Designing a nanobody against a phage helix-turn-helix protein

How does a binder cover a surface where hydrocarbon side chains lie among charges of both signs? Burying the first is usually favorable, while stripping water from the second has a price. That is the problem posed by our target, a helix-turn-helix domain containing protein from an uncultured Caudovirales phage.

Target sequence: MSSEIKAMNLPRQQAKLYAALASGTDVLIDDLFRILMDREPPKTAQQHLGPYIVKLNRRLQTHGMVVSPGALKRTYALKKLQVQK

Starting nanobody: QVQLQESGGGTVQPGGSLKLSCSAAPEPGYIVDWMGWFRQAPGQEREFVAGIFLSIGITYYADSVKGRFTISRDNAMNAVYLQMNSVKAEDTAVYYCAALGGPIRGPSSISILYWGQGTQVTVSS

Structure prediction before any mutation:
């Protein structure tokens, strides 16, 4: 987590997302919304998160990572990208 | 800049308890969003232990400490604590307080992870 945050030079909102997701478990969309927006999530919380997830993924791709839907419903998880040689 | 000061390290018997403290002192114009604890045993990489988002109190734990360690915050004192219960020999490490933050600017401002100096925790019989 720590060395990746430095290497990516993440803007504040992306850094908060990464800190929540770097634990390696599925993270609820509602928790991610609370972290970013500092208020109770609406039913459309996933739609609000979309642009933030896209921006984070642009940074993660150059570091061999991606955030995508987790195994549990209404979650995201950080995953390592596998590159075929 | 953000200054961090840890305290509370020491020697504890297996199965015992210890409480670590960390205070943050952000300079004017700096904000801290998240604080947490990492640890490093000799010959190991620094590993995440626990973290908390200061504004909303959401917490996260490494699997190896779930159910044994609790992170908490005191926003009035600008501090976080790590309550370590049921400690094991494997918990022996230097524990580092960390803070995620940076200058208050628009959403594109770069975040920085600030580190304390570390405090030794030794679990021995």
């Amino acid at each position: 987590m720590s060395s990746e945050i430095k290497a990516m030079n993440l803007p504040r909102q992306q850094a908060k997302l990464y800190a929540a997701l770097a634990s390696g478990t599925d993270v609820l969309i509602d928790d991610l919304f609370r972290i970013l927006m500092d208020r109770e999530p609406p039913k459309t919380a996933q739609q609000h998160l979309g642009p933030y997830i896209v921006k984070l993924n642009r940074r993660l791709q150059t570091h061999g990572m991606v955030v995508s839907p987790g195994a549990l419903k209404r979650t995201y998880a950080l995953k390592k990208l596998q590159v075929q040689k | 800049q953000v200054q961090l000061q840890e305290s509370g390290g020491g020697t504890v018997q297996p199965g015992g308890s210890l409480k670590l403290s960390c205070s943050a002192a952000p300079e004017p114009g700096y904000i801290v969003d998240w604080m947490g604890w990492f640890r490093q045993a000799p010959g190991q990489e620094r590993e995440f232990v626990a973290g908390i988002f200061l504004s909303i109190g959401i917490t996260y734990y490494a699997d190896s400490v779930k159910g044994r360690f609790t992170i908490s915050r005191d926003n009035a004192m600008n501090a976080v604590y790590l309550q370590m219960n049921s400690v094991k020999a494997e918990d022996t490490a230097v524990y580092y307080c960390a803070a995620l933050g940076g200058p208050i600017r628009g959403p594109s401002s770069i975040s920085i992870l600030y580190w304390g100096q570390g405090t030794q925790v030794t679990v021995s019989s």

Numbering runs sequentially along each chain, without an antibody scheme. Every structure here is predicted, and every binding outcome is inferred from those predictions, never measured. Each candidate is compared with the parent sequence, the best design so far, and all mutations are in the nanobody.

Q: What happens with I56F in CDR2, plus L100R and L113D in CDR3?

A: The candidate is much less likely to bind, by the model. In the parent, I56 touches target R34, I35 and D38, L100 meets target I5 and A15, and L113 meets target S2. No reliable complex emerges afterward. Charge in a nonpolar contact may be costly, but the three mutations cannot be separated.

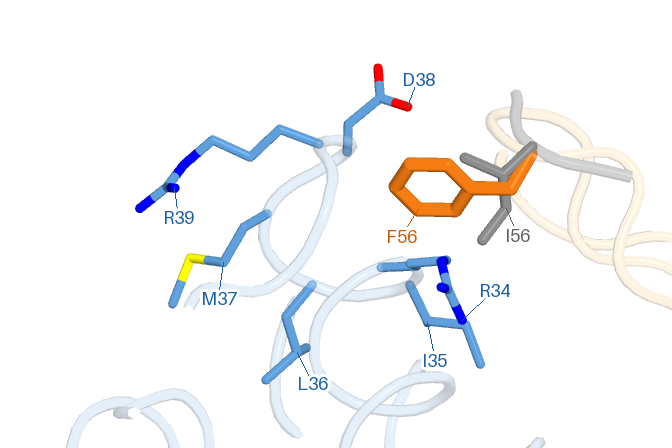
I56F overlaid on the parent complex near target R34, I35 and D38, with the old side chain gray, the new one orange and target residues blue. These views use one predicted model apiece and draw its polar contacts as dashes; only those that persist from model to model count as bonds in the text.

Q: How does F53G in CDR2 fare alone?

A: It is predicted to diminish binding sharply. The F53 ring lies against target K16, A19, A20 and I35. Glycine probably leaves that patch uncovered, and the nanobody's placement becomes uncertain.

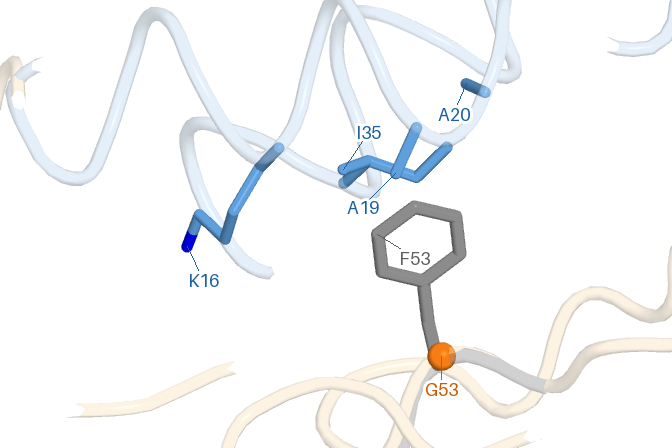
F53G overlaid on the parent complex, with target K16, A19, A20 and I35.

Q: What about I31E in CDR1 with I110Q in CDR3?

A: We expect a much weaker binder. I31 rests on target R12, and I110 on target N9. Glutamate near arginine sounds attractive, but there is no dependable new structure, and the old contacts do not explain the loss.

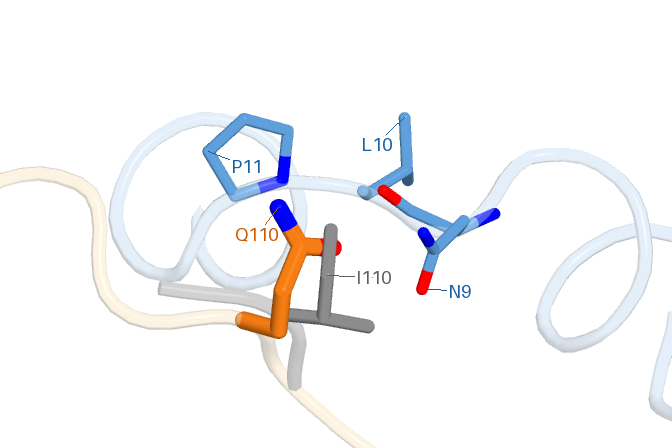
I110Q beside target N9, L10 and P11.

Q: Suppose I31Y comes with F53Y and Y60F in CDR2?

A: Together they are predicted to boost binding, and this becomes the parent sequence. Y31 still meets target R12, and F60 keeps target A20, V27 and I35. Y53 hydrogen bonds to the backbone of target K16 and A20 but loses A19. On target M1, nanobody F48 takes over from W34. No one mutation can claim the gain.

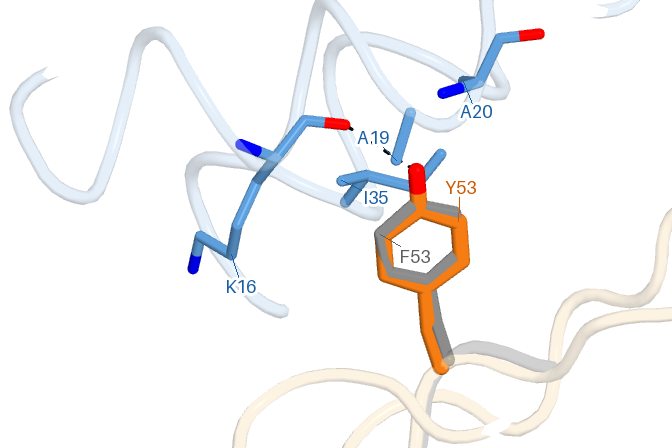
F53Y among target K16, A19, A20 and I35.

Q: What follows from D33R in CDR1, F60H in CDR2 and S111A in CDR3?

A: Predicted binding falls steeply, with no settled complex. D33 has a salt bridge to target R12 and touches target K16, so arginine there plausibly meets repulsion. Histidine also makes the F60 contact more polar, and alanine alters a residue whose backbone hydrogen bonds to that of target L10.

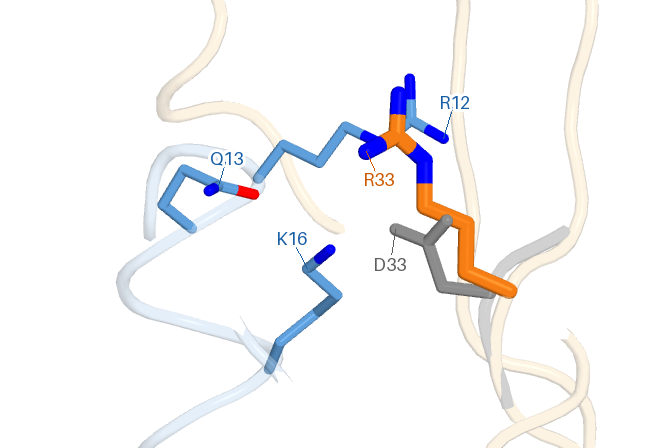
D33R overlaid on the parent complex, with target R12, Q13 and K16.

Q: And F60Y, L100G and S111G together?

A: By the model, binding is far less likely, and the new contacts are unclear. Glycine removes the L100 side chain from target I5 and A15, and two glycines may loosen CDR3. The hydroxyl restored at position 60 could also contribute.

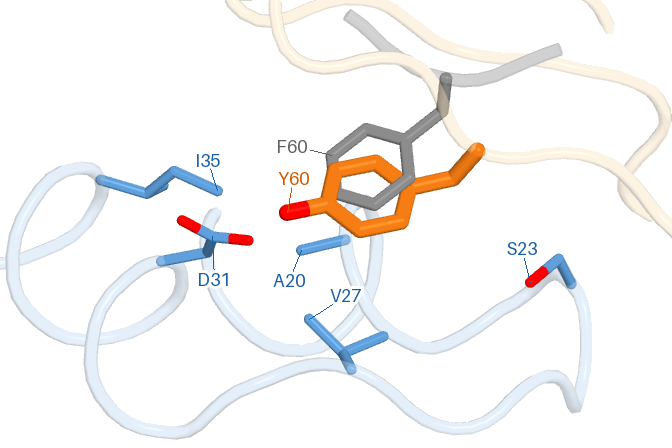
F60Y near target A20, V27 and I35.

Q: Where do Y53F, F60Y and S111Y take us?

A: To a much weaker predicted binder, with no trustworthy placement. The first two mutations restore starting residues that previously fit against target A20 and I35. Suspicion therefore falls on the bulky tyrosine at 111, where the backbone pairs with target L10, though it is not isolated.

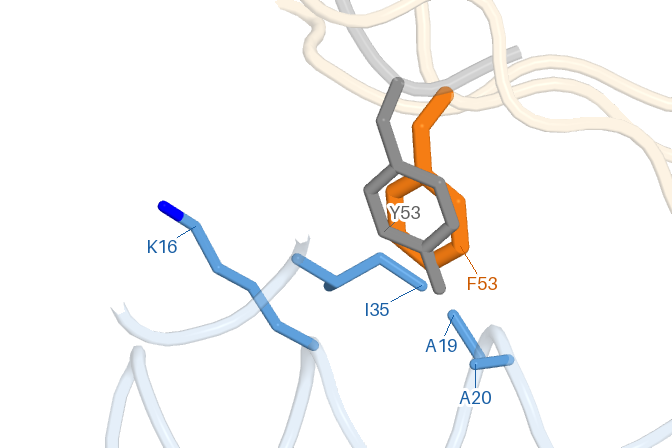
Y53F beside target K16, A19, A20 and I35.

Q: What do Y31R and I56T do?

A: They are predicted to diminish binding greatly. Y31 lies against target R12, where arginine could be repelled, and I56 against target R34 and I35, where threonine offers less hydrocarbon. Without a credible new complex, both explanations remain conjecture.

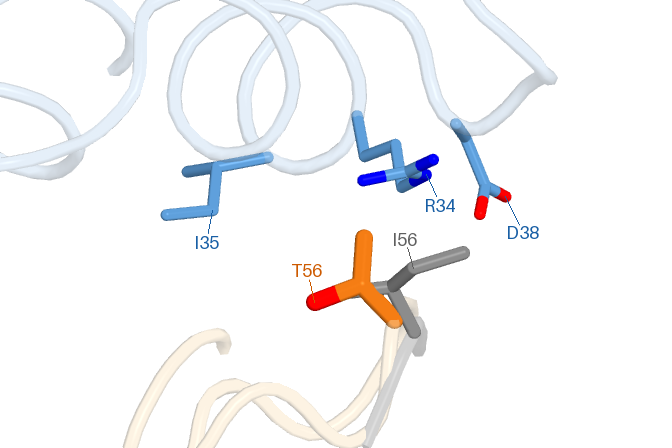
I56T overlaid on the parent complex, with target R34, I35 and D38.

Q: What about Y53F by itself?

A: This candidate is more likely to bind, by the model, and becomes the parent sequence, retaining Y31 and F60. F53 gives up the hydrogen bonds to target K16 and A20 and regains target A19, while nanobody W34 replaces F48 on target M1. Perhaps those bonds do not repay the cost of taking a hydroxyl out of water.

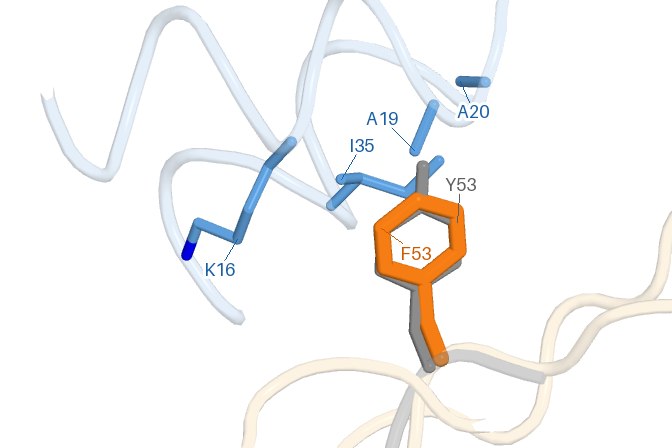
Y53F among target K16, A19, A20 and I35.

Q: How does S111H fare alone?

A: A far weaker binder is expected, and no clear arrangement emerges. S111 hydrogen bonds to target L10 backbone to backbone. Histidine has the same backbone atoms, so its side chain presumably hinders the close approach or reshapes the loop.

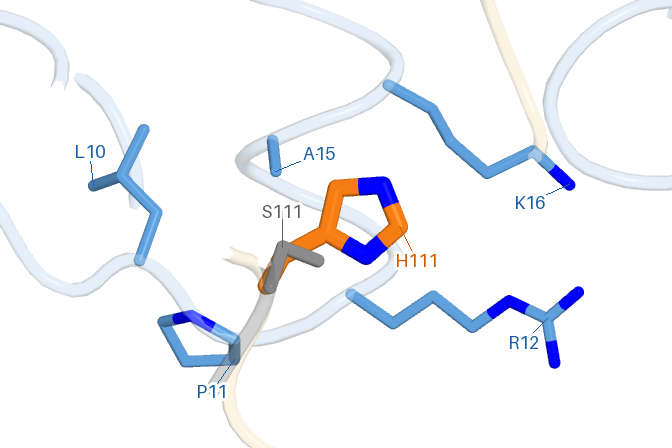
S111H near target L10, P11, R12 and A15.

Q: What does F60L change?

A: It is predicted to diminish binding. F60 spans target A20, V27 and I35, whereas leucine reaches only A20. Nanobody I56 also loses target D38, and I58 loses target R34. Being nonpolar seems insufficient without the ring's reach.

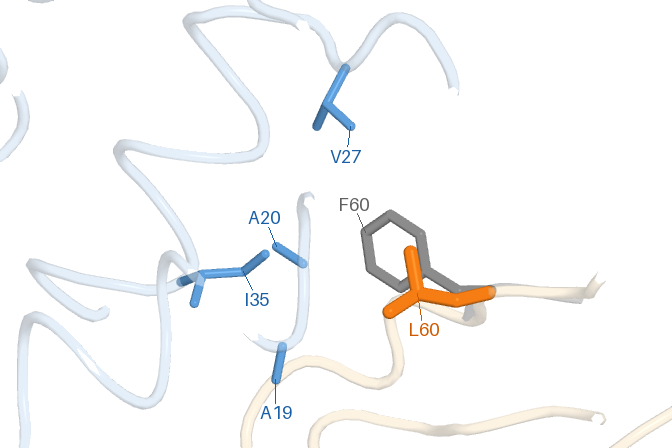
F60L beside target A20, V27 and I35.

Q: Suppose I56V is paired with I110N?

A: We expect a stronger binder, and both mutations pass into the parent sequence. V56 keeps target I35 and D38 but lets go of R34. Where I110 only touches target N9, N110 also hydrogen bonds to its backbone and reaches target L10. That bond may explain the gain, though neither mutation is tested alone.

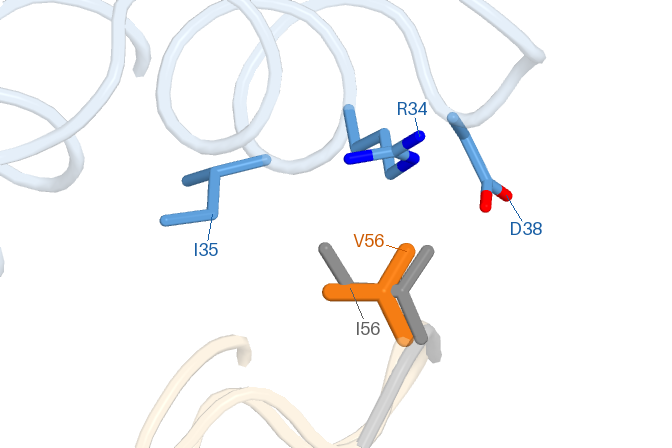
I56V beside target R34, I35 and D38.

Q: What comes of Y31R and L100V, with S55K in CDR2?

A: The model makes this candidate less likely to bind. K55 trades serine's hydrogen bond with target D38 for a salt bridge, but V56 loses its contact with that aspartate. R31 puts positive charge beside target R12, and the shorter V100 only grazes target I5 and A15. These costs apparently outweigh any benefit from the bridge.

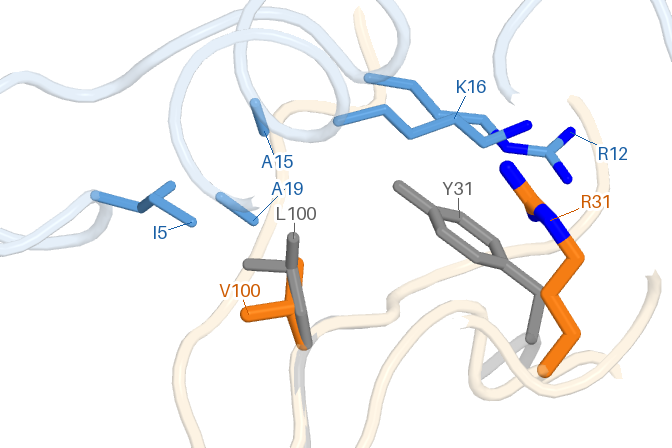
L100V and Y31R with target I5, R12 and A15.

Q: And D33Q with F53I?

A: Expected binding drops a long way, leaving the complex undefined. Glutamine lacks the charge that D33 offers target R12, and branched isoleucine may fit target A19, A20 and I35 less well than a flat ring. Either could be responsible.

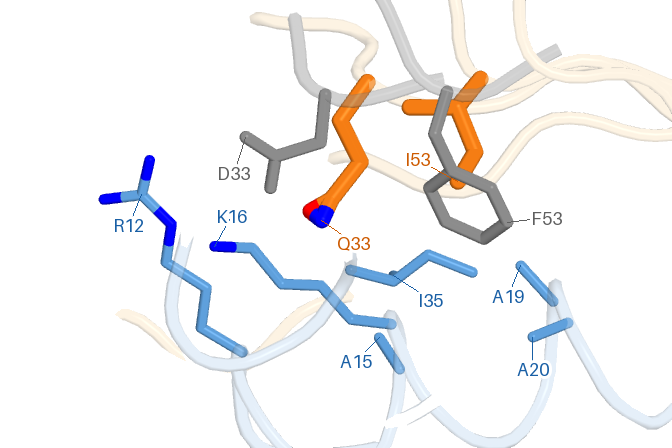
F53I and D33Q with target R12, K16, A19, A20 and I35.

Q: How about Y31F and D33G, both in CDR1?

A: The candidate is much less likely to bind, by the model, which cannot place it reliably. Both parent residues touch target R12. Phenylalanine preserves a ring while glycine erases the salt bridge, making D33G the likelier cause.

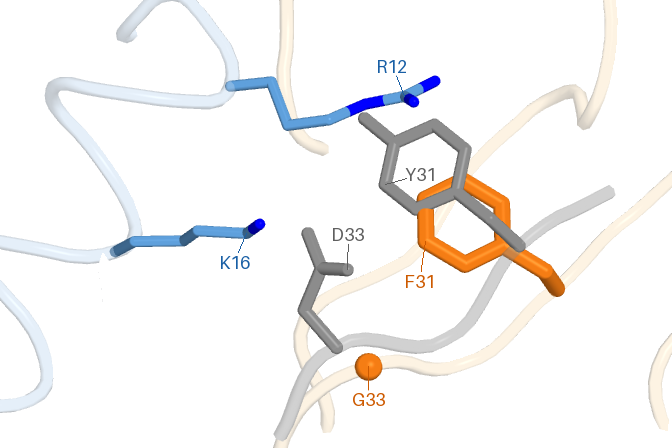
D33G and Y31F beside target R12 and K16.

Q: What happens with I58Y in CDR2 and L113I in CDR3?

A: They are predicted to diminish binding substantially. Y58 keeps isoleucine's contacts with target D31, R34 and I35 and adds hydrogen bonds to the first two. I113 holds target S2 and adds I5, while V56 loses target D38. These contacts do not explain so large a decline.

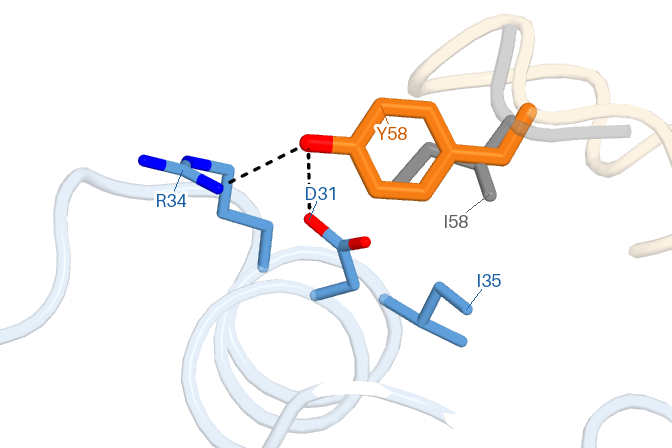
I58Y beside target D31, R34 and I35.

Q: What of F53R, with S109D in CDR3?

A: This is expected to be a much weaker binder, with no convincing fit. Arginine brings charge to the largely nonpolar patch under F53, close to target K16, which is plausibly unfavorable. S109 only brushes target P11 and R12 in the parent, and the aspartate's share is unknown.

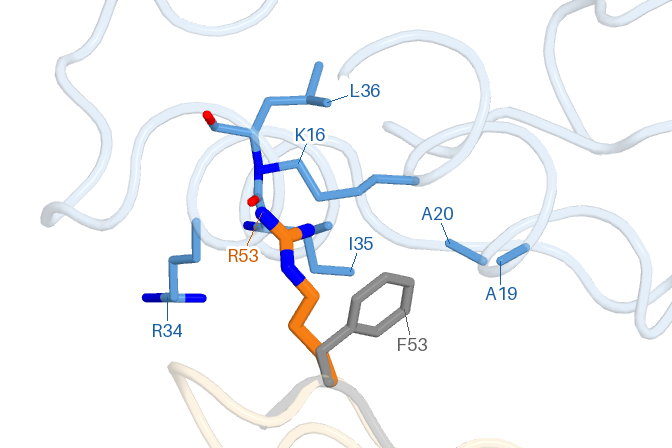
F53R overlaid on the parent complex, with target K16, A19, A20 and I35.

Q: What does D33S do alone?

A: Predicted binding is greatly diminished, and the interface becomes uncertain. Serine is small and polar but cannot replace the salt bridge to target R12. Negative charge probably matters here, consistent with the candidates carrying arginine, glutamine or glycine.

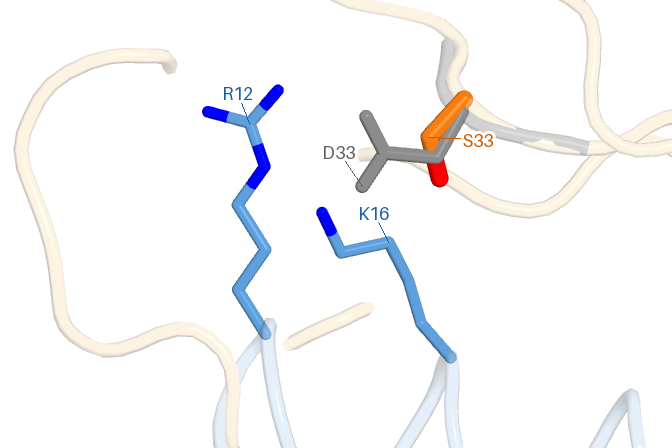
D33S overlaid on the parent complex, with target R12 and K16.

The best design overall carries I31Y, I56V, Y60F and I110N, and by the model it is far more likely to bind than the starting nanobody.

Final sequence: QVQLQESGGGTVQPGGSLKLSCSAAPEPGYYVDWMGWFRQAPGQEREFVAGIFLSVGITFYADSVKGRFTISRDNAMNAVYLQMNSVKAEDTAVYYCAALGGPIRGPSSNSILYWGQGTQVTVSS

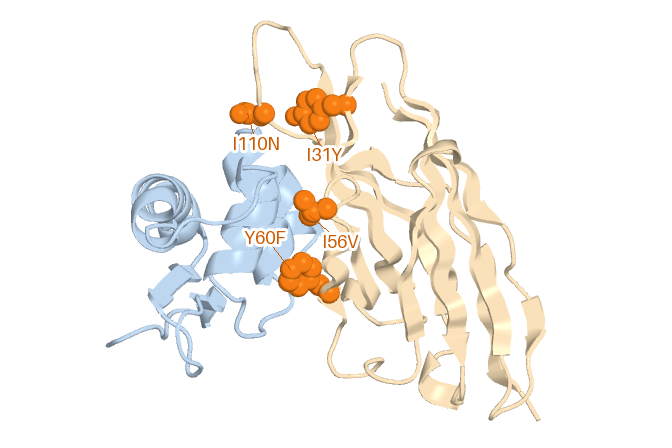
The whole final complex, with the target pale blue, the nanobody pale orange and side chains that differ from the start as orange spheres.

So what does this target want? The predictions favor aspartate at nanobody position 33, facing target R12 and K16, and phenylalanines at 53 and 60, covering the patch formed by target A19, A20, V27 and I35. They also favor keeping the small serine at 111, whose backbone pairs with target L10. Single mutations support each of these choices.

With less certainty, since the mutations come in groups, the predictions favor tyrosine at 31, valine at 56, isoleucine at 58, leucine at 100 and an asparagine at 110 that can bond to the target's backbone. They argue against positive charge near target R12, shrinking the nonpolar side chains at 53, 60 and 100, and adding bulk at 111. Extra hydrogen bonds are no guarantee: at position 53, the plain ring is predicted to bind better than the one that makes them.